Mutating a nanobody against a halobacterial YcfA family protein

The surface covered by this nanobody lay on a YcfA family protein from Halobacteria, where helices, strands and connecting loops presented a mix of hydrophobic and charged side chains. None of these binders was made or assayed, and all structures and binding effects are predictions.

Target, possibly a single domain: MGRRRYSGEDVRKVLVNHGPFYVDRIRGDHYILRWEPPADHDSSSRTVPVPDHDDLSTGTLRAIGEQAGMKDFQAFLDWLDRNS

Starting nanobody: QVQLQESGGGLVQPGGSLRLSCAASGFTLSNYTMGWFRQAPGKEREFVAASDWSDGRTNYADSVKGRFTISTDNAKNTVYLQMNSLNSGDTAVYYCAANLFKNSPLGLEELYVYWGQGTQVTVSS

Modelled complex:
Amino acid sequence: MGRRRYSGEDVRKVLVNHGPFYVDRIRGDHYILRWEPPADHDSSSRTVPVPDHDDLSTGTLRAIGEQAGMKDFQAFLDWLDRNS
Amino acid sequence: QVQLQESGGGLVQPGGSLRLSCAASGFTLSNYTMGWFRQAPGKEREFVAASDWSDGRTNYADSVKGRFTISTDNAKNTVYLQMNSLNSGDTAVYYCAANLFKNSPLGLEELYVYWGQGTQVTVSS
């Protein structure tokens, strides 16, 4: 049983539809997703570049999860699976 | 913008009950996971309870299971924590928080992005 494939489009859709992110802009072959906390909250803004590729590498997926705020990589993959 | 305001804290005797409220503004809480966390003096903040309206899941920390109940009133955009059979181990500042990752792990604090300022609960003999 091989590794599940994750496209940039699928990951972007889950982050936007089931997470707090919006598409801020497109830069080259990347969608730049963002979330900004209210000014008076103790949280940092998040920027999540998502490549518009058909098969994201494990390293790319890990980076996306960390930037989105989900440092547990297996939890991130499980979350993508639940919401795809 | 988004704000969470806790209320209902106070002094209560062991074995007593208390109901905490958390009023949300700037978003509709029924679209998100809401959670309660607490922090006792000198300890790390810990998960207490959460409810995810999108998939109907609830989860409670083992130390409060069977004694605490999370619920909501969507008309008031408010989440509640009913606390029964209180003991000295429940003394803490209680925080309401919102997790904007739908269908996500309920007890994973890093996913909670909006936080209230906290309300003190003190259980004294």
């Amino acid at each position: 049983m091989g590794r599940r494939r994750y496209s940039g489009e699928d990951v972007r859709k889950v982050l936007v539809n089931h997470g707090p992110f919006y598409v801020d802009r497109i830069r080259g072959d990347h969608y730049i997703l963002r979330w900004e906390p209210p000014a008076d909250h103790d949280s940092s803004s998040r920027t999540v570049p998502v490549p518009d590729h058909d098969d994201l590498s494990t390293g790319t997926l890990r980076a996306i999860g960390e930037q989105a705020g989900m440092k547990d990589f297996q939890a991130f993959l499980d979350w993508l699976d639940r919401n795809s | 913008q988004v704000q969470l305001q806790e209320s209902g804290g106070g002094l209560v005797q062991p074995g007593g009950s208390l109901r905490l409220s958390c009023a949300a503004s700037g978003f509709t809480l029924s679209n998100y996971t809401m959670g309660w966390f607490r922090q006792a003096p000198g300890k790390e903040r810990e998960f207490v309870a959460a409810s995810d309206w999108s998939d109907g899941r609830t989860n409670y920390a083992d130390s409060v299971k069977g004694r605490f109940t999370i619920s909501t009133d969507n008309a008031k955009n408010t989440v509640y924590l009913q606390m029964n059979s209180l003991n000295s181990g429940d003394t803490a500042v209680y925080y309401c928080a919102a997790n904007l990752f739908k269908n996500s792990p309920l007890g994973l604090e890093e996913l909670y992005v909006y936080w209230g300022q906290g309300t003190q609960v003190t259980v004294s003999s």

Numbering is sequential along each chain and follows no antibody scheme. Mutations always refer to the binder and, unless noted, lay in CDR3, which made most of the starting contacts. Each round was compared with the working design, the best up to that point.

Round 1. K102I replaced a lysine that lay against target H18 and hydrogen-bonded through its backbone to H18 and W79. The modelled interface deteriorated. Isoleucine kept those contacts, so they do not explain the result, although binder E110 no longer packed against target K71.

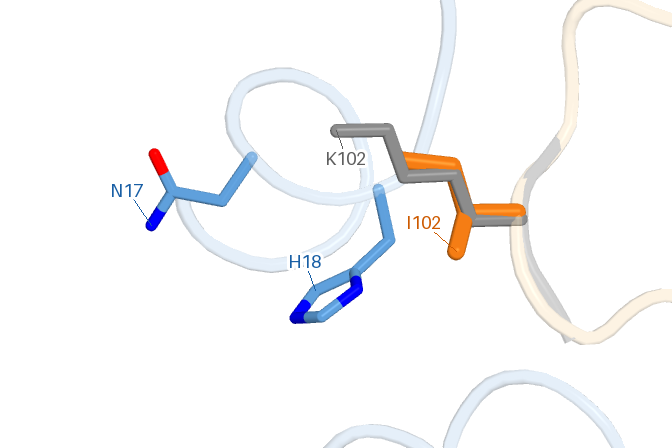
K102I beside target N17 and H18, with the old side chain gray, the new one orange and target residues blue. These views use one predicted model apiece and draw its polar contacts as dashes; some don't hold up in repeat predictions, and the text doesn't count them.

Round 2. P105V changed a proline that only grazed target A75. The variant came out behind in the prediction. Valine found no consistent partner, and binder D55 lost its salt bridge to target R82. Proline restricts the backbone and may have helped shape the loop.

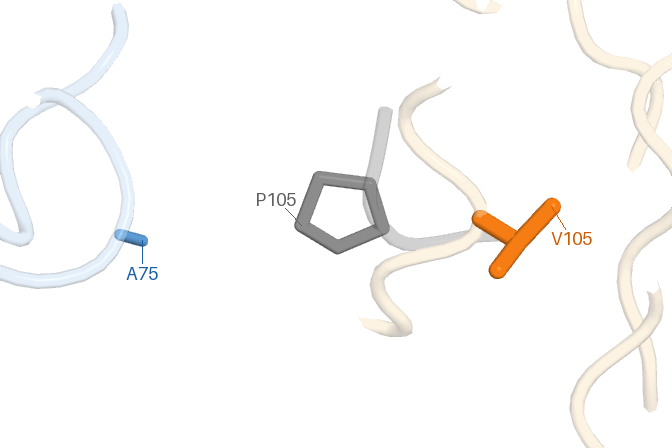
P105V near target A75.

Round 3. L100V+K102F+N103T altered the leucine on target P20, the lysine on H18 and the asparagine hydrogen-bonded to R82 and N83. By the model, this variant was far less likely to bind. It could not be placed reliably on the target, and no single mutation could be blamed.

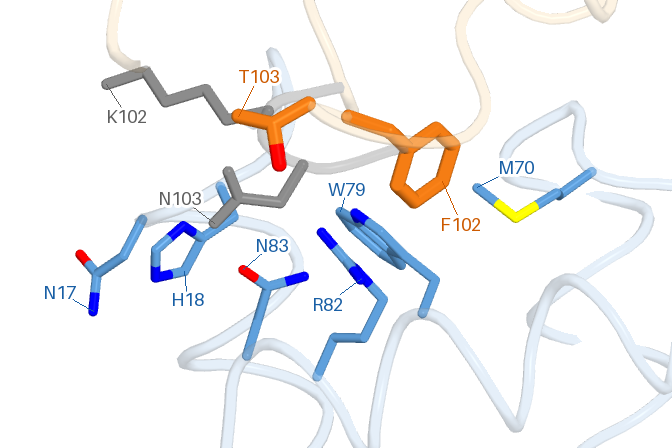
K102F and N103T overlaid on the working design's pose, with target H18, W79, R82 and N83.

Round 4. K102W+E110Q changed the same lysine and a glutamate that lay on target M70 and K71, hydrogen-bonding to the K71 backbone. The pair was predicted to be severely damaging. No dependable binding mode emerged; tryptophan may have been too bulky beside H18, but it was not tried alone.

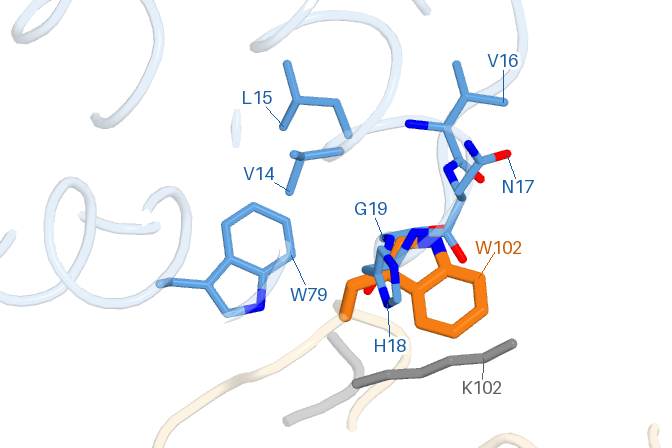
K102W overlaid on the working design's pose, near target N17, H18 and W79.

Round 5. S104G+E110S+L111V replaced a serine skimming target W79, the glutamate on M70 and K71, and a leucine on M70. The modelled interface improved, and this became the working design. S110 hydrogen-bonded through its backbone to R46 and also bonded to the G69 backbone, while V111 stayed on M70. Binder F101 gained target A68 and P105 settled against M70 and A75, though the D55 salt bridge disappeared. Smaller side chains may collectively have let the loop sit closer.

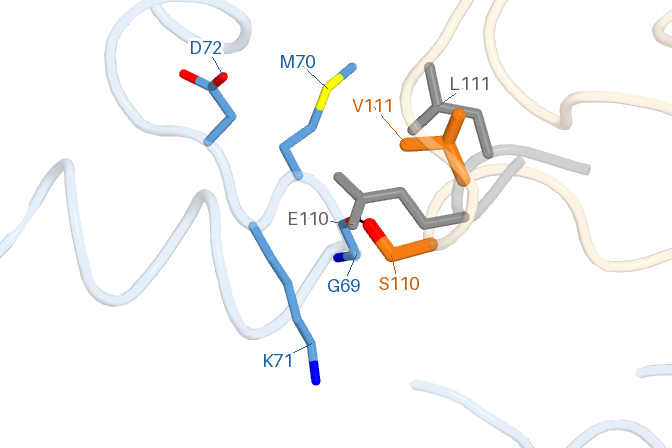
E110S and L111V beside target G69, M70, K71 and D72.

Round 6. R57Y, in CDR2, removed an arginine lying close to the like charge of target R82. It came out behind in the prediction. Tyrosine made no lasting contact, and the contacts leave it unclear why relieving an apparent repulsion did not help.

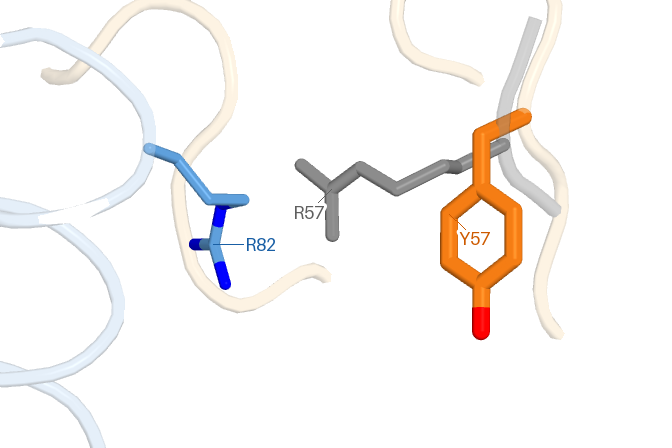
R57Y near target R82.

Round 7. F101L+S110G+Y114N changed the phenylalanine nestled among target G19, P20, F21, A68, M70 and W79, the serine by R46, G69 and K71, and the tyrosine on W35, P38 and H41. The modelled interface deteriorated sharply. L101 reached only M70 and W79, G110 kept just the backbone bond to R46, and N114 touched only H41. The combined loss of packing was the likely cause.

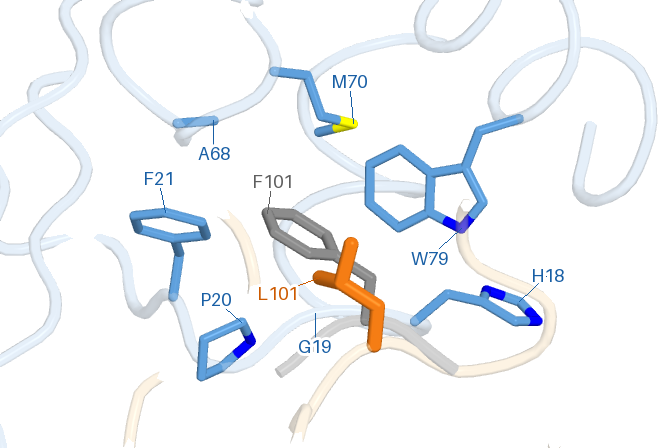
F101L among target P20, F21, A68, M70 and W79.

Round 8. F101A alone cut that phenylalanine, with its largely hydrophobic surroundings, back to a methyl group. The model judged binding far less likely. It offered no trustworthy placement, suggesting that the ring anchored the loop between target P20, M70 and W79.

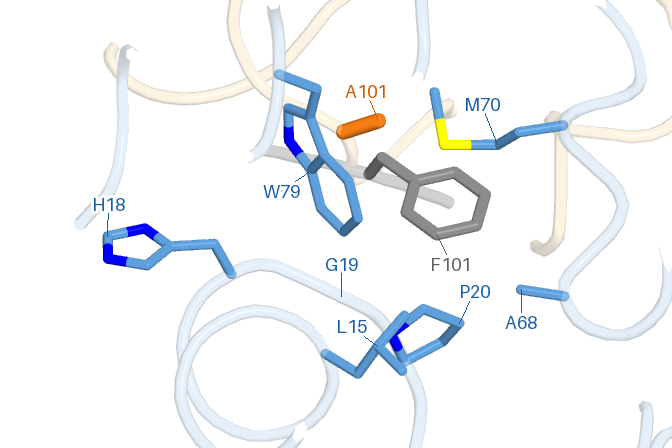
F101A with target P20, A68, M70 and W79.

Round 9. S110E restored glutamate in place of the serine contacting target R46, G69 and K71. This was predicted to be advantageous and was carried forward. E110 packed on M70 and K71 and hydrogen-bonded to the backbones of K71 and D72. Its longer reach apparently outweighed contacts lost elsewhere, including binder N103 with target N83. The gain in round 5 therefore probably came from the other mutations.

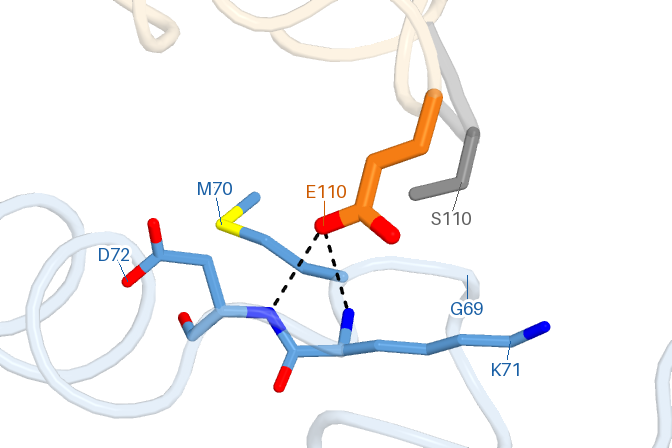
S110E beside target G69, M70, K71 and D72.

Round 10. V113F enlarged a valine that touched target W35 and H41 and made a backbone hydrogen bond to H41. The variant fell behind in the prediction. Phenylalanine reached P20, W35 and R46 but gave up H41, and its rigid ring may have fitted awkwardly.

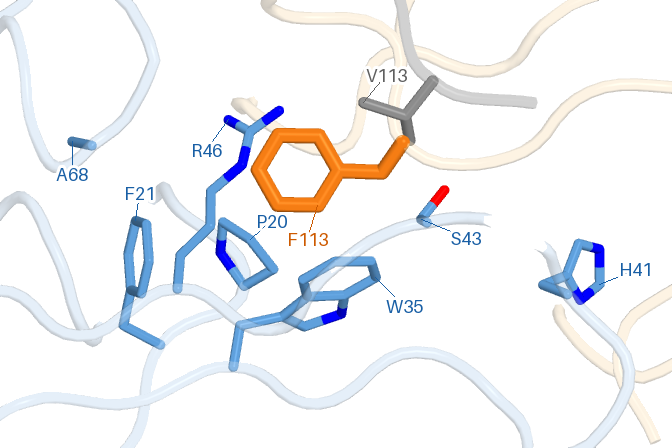
V113F among target P20, W35, H41 and R46.

Round 11. K102I was tried on the current working design, whose lysine still engaged target H18 and W79. Here it was predicted to be highly damaging. The nanobody adopted a different pose, with I102 over by R46, G69 and K71. Together with round 1, this suggested that lysine suited the original arrangement better than a β-branched residue, even though its hydrogen bonds used the backbone.

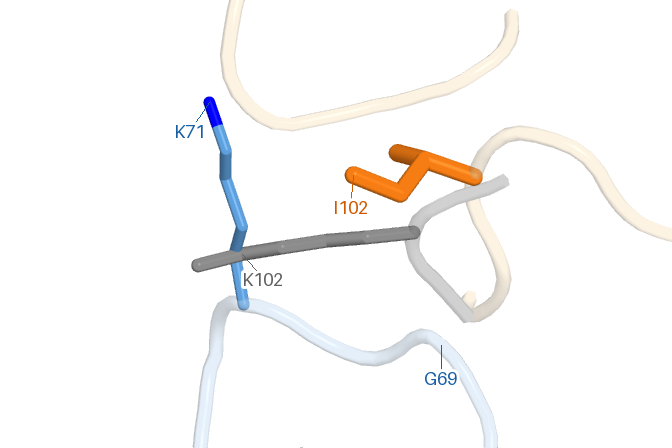
K102I near target G69 and K71, with the previous binder superimposed on the variant's pose.

Round 12. F101H+E110D changed the ring on target P20, M70 and W79 and the glutamate bonded to the K71 and D72 backbones. The pair came out far behind in the prediction, which yielded no credible pose. Histidine may have been too polar, aspartate too short, or both.

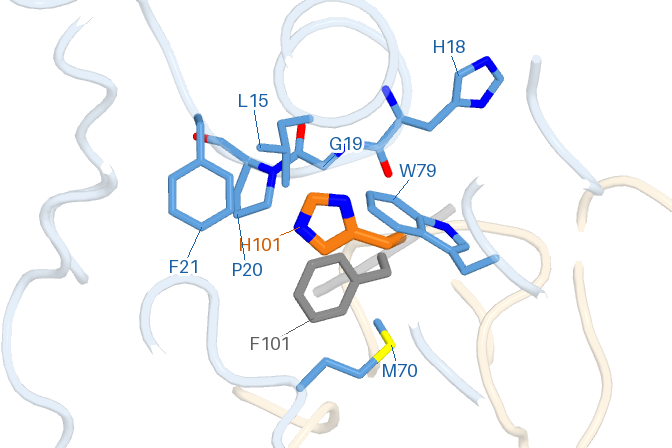
F101H overlaid on the working design's pose, among target P20, F21, M70 and W79.

Round 13. L108I moved the branch point of a leucine resting on target D72. By the model, binding became less likely. Isoleucine still touched D72, and binder N103 regained its bond to target N83, so the contacts offered no explanation.

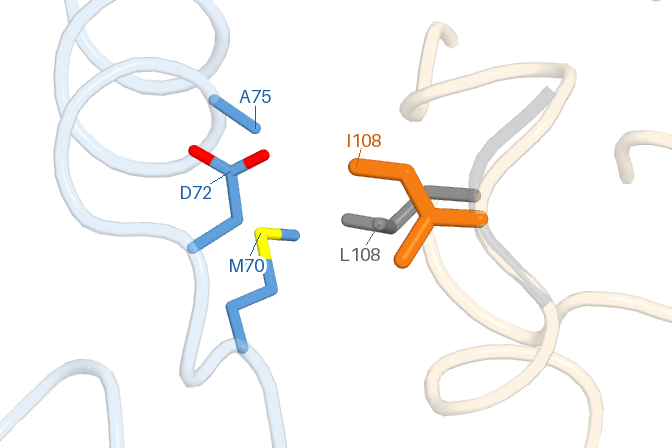
L108I near target M70, D72 and A75.

Round 14. L100D put a carboxylate where leucine had packed against target P20 and W35. The modelled interface deteriorated greatly. Aspartate kept P20 but lost W35, and binder E110 and Y114 let go of target D72 and H41, respectively. Shielding a charge from water against these rings was probably costly.

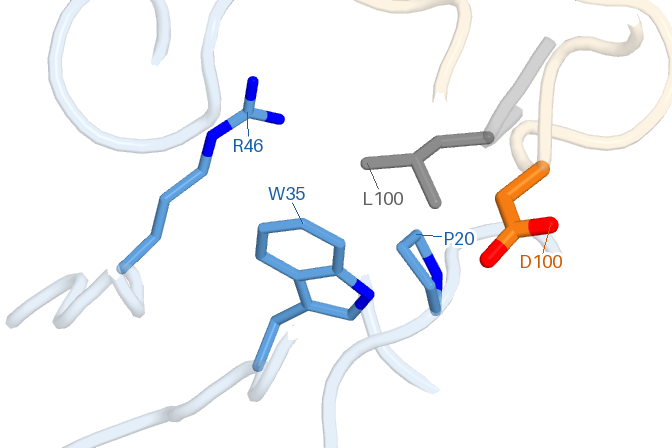
L100D beside target P20, W35 and R46.

Round 15. G104S returned serine to a position where glycine only brushed target W79 and R82. The reversion was predicted to be damaging. Serine made equally marginal contacts, so any advantage of glycine may have lain in loop conformation.

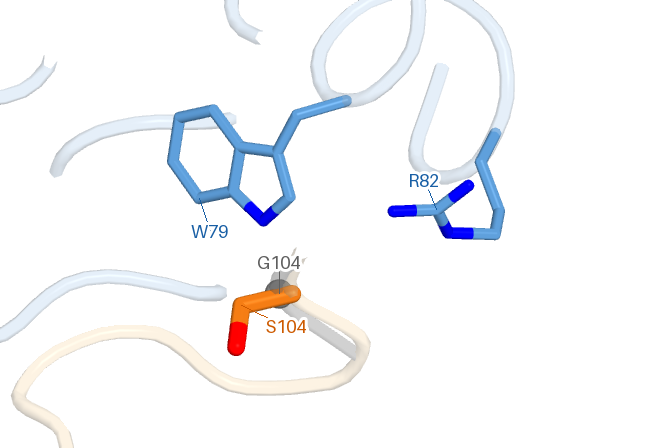
G104S near target W79 and R82.

Round 16. E110Q+V113M replaced the glutamate along target M70, K71 and D72 and the valine on W35 and H41. The pair came out ahead in the prediction and became the working design. Q110 lay on G69 and hydrogen-bonded through its backbone to R46, while M113 packed on P20, W35 and R46. Phenylalanine had reached the same residues in round 10, so methionine's flexibility may have mattered, but neither mutation could be credited separately.

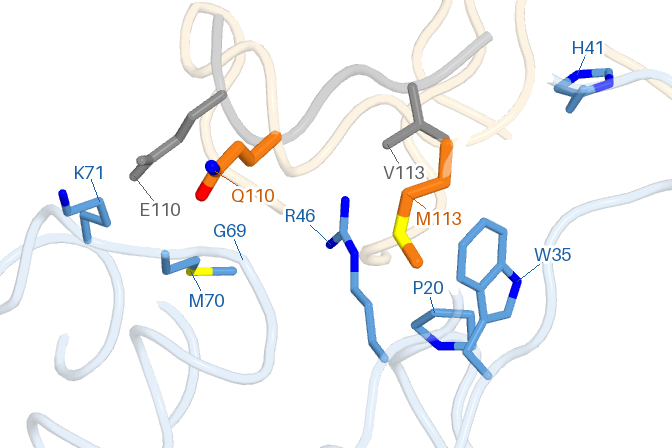
V113M and E110Q with target P20, W35, R46, G69 and K71.

Round 17. G104T+V111L changed the glycine near target W79 and R82 and the valine on M70. The pair was predicted to be tolerated, with no clear gain, and was not kept. T104 packed on W79 and L111 on M70, while binder F101 lost target A68 and P105 lost M70. Gains and losses may have cancelled, and glycine was evidently not indispensable.

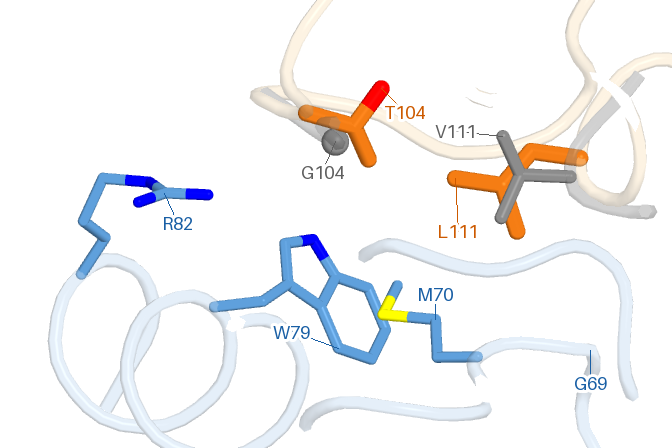
V111L and G104T near target G69, M70, W79 and R82.

Round 18. Y114T shortened a tyrosine that now rested on target P38. The model found the variant much less likely to bind. Threonine scarcely reached H41, and binder Q1 replaced V2 against P38. Losing the broad aromatic face against proline probably weakened this edge of the interface.

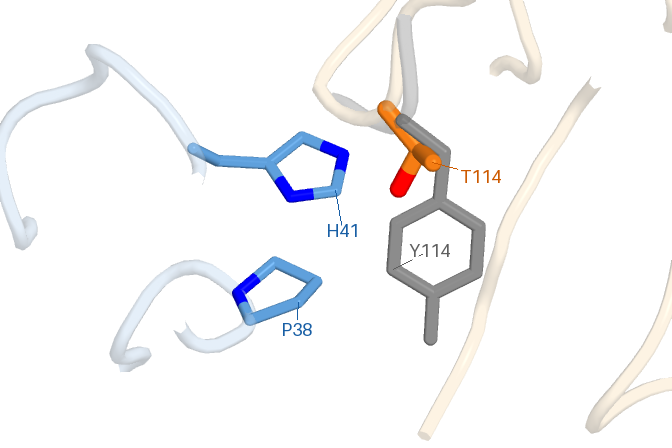
Y114T near target P38 and H41.

The best design overall came from round 16 and carried S104G+E110Q+L111V+V113M. It came out far ahead of the start in the prediction, with a confidently modelled interface.

Final nanobody: QVQLQESGGGLVQPGGSLRLSCAASGFTLSNYTMGWFRQAPGKEREFVAASDWSDGRTNYADSVKGRFTISTDNAKNTVYLQMNSLNSGDTAVYYCAANLFKNGPLGLEQVYMYWGQGTQVTVSS

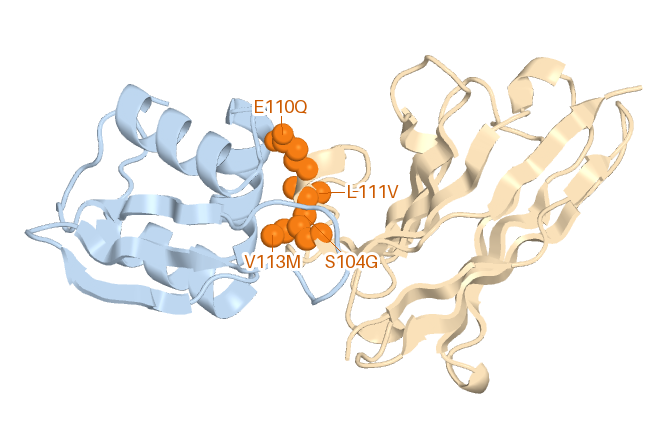
The final complex, with the target pale blue, the binder pale orange and side chains differing from the start as orange spheres.

The predictions favored a hydrophobic centre on this target: binder F101 among target P20, F21, A68, M70 and W79, with L100 on P20 and W35 and the aromatic Y114 on P38. Around it, they favored binder K102 against target H18, N103 hydrogen-bonded to R82 and N83, P105 and an aliphatic residue at 111 on M70, and leucine at 108. At binder position 110, glutamate was preferred to serine, and glutamine did best when paired with a flexible methionine at 113, lying on target P20, W35 and R46. At 104, glycine was preferred to serine, while threonine was tolerated alongside L111.

By the model, the main things to avoid were shrinking the binder's aromatics at 101 and 114, placing an acidic residue at 100, and using isoleucine at 102 or phenylalanine at 113. Even binder R57, beside the like charge of target R82, was better retained than swapped for tyrosine.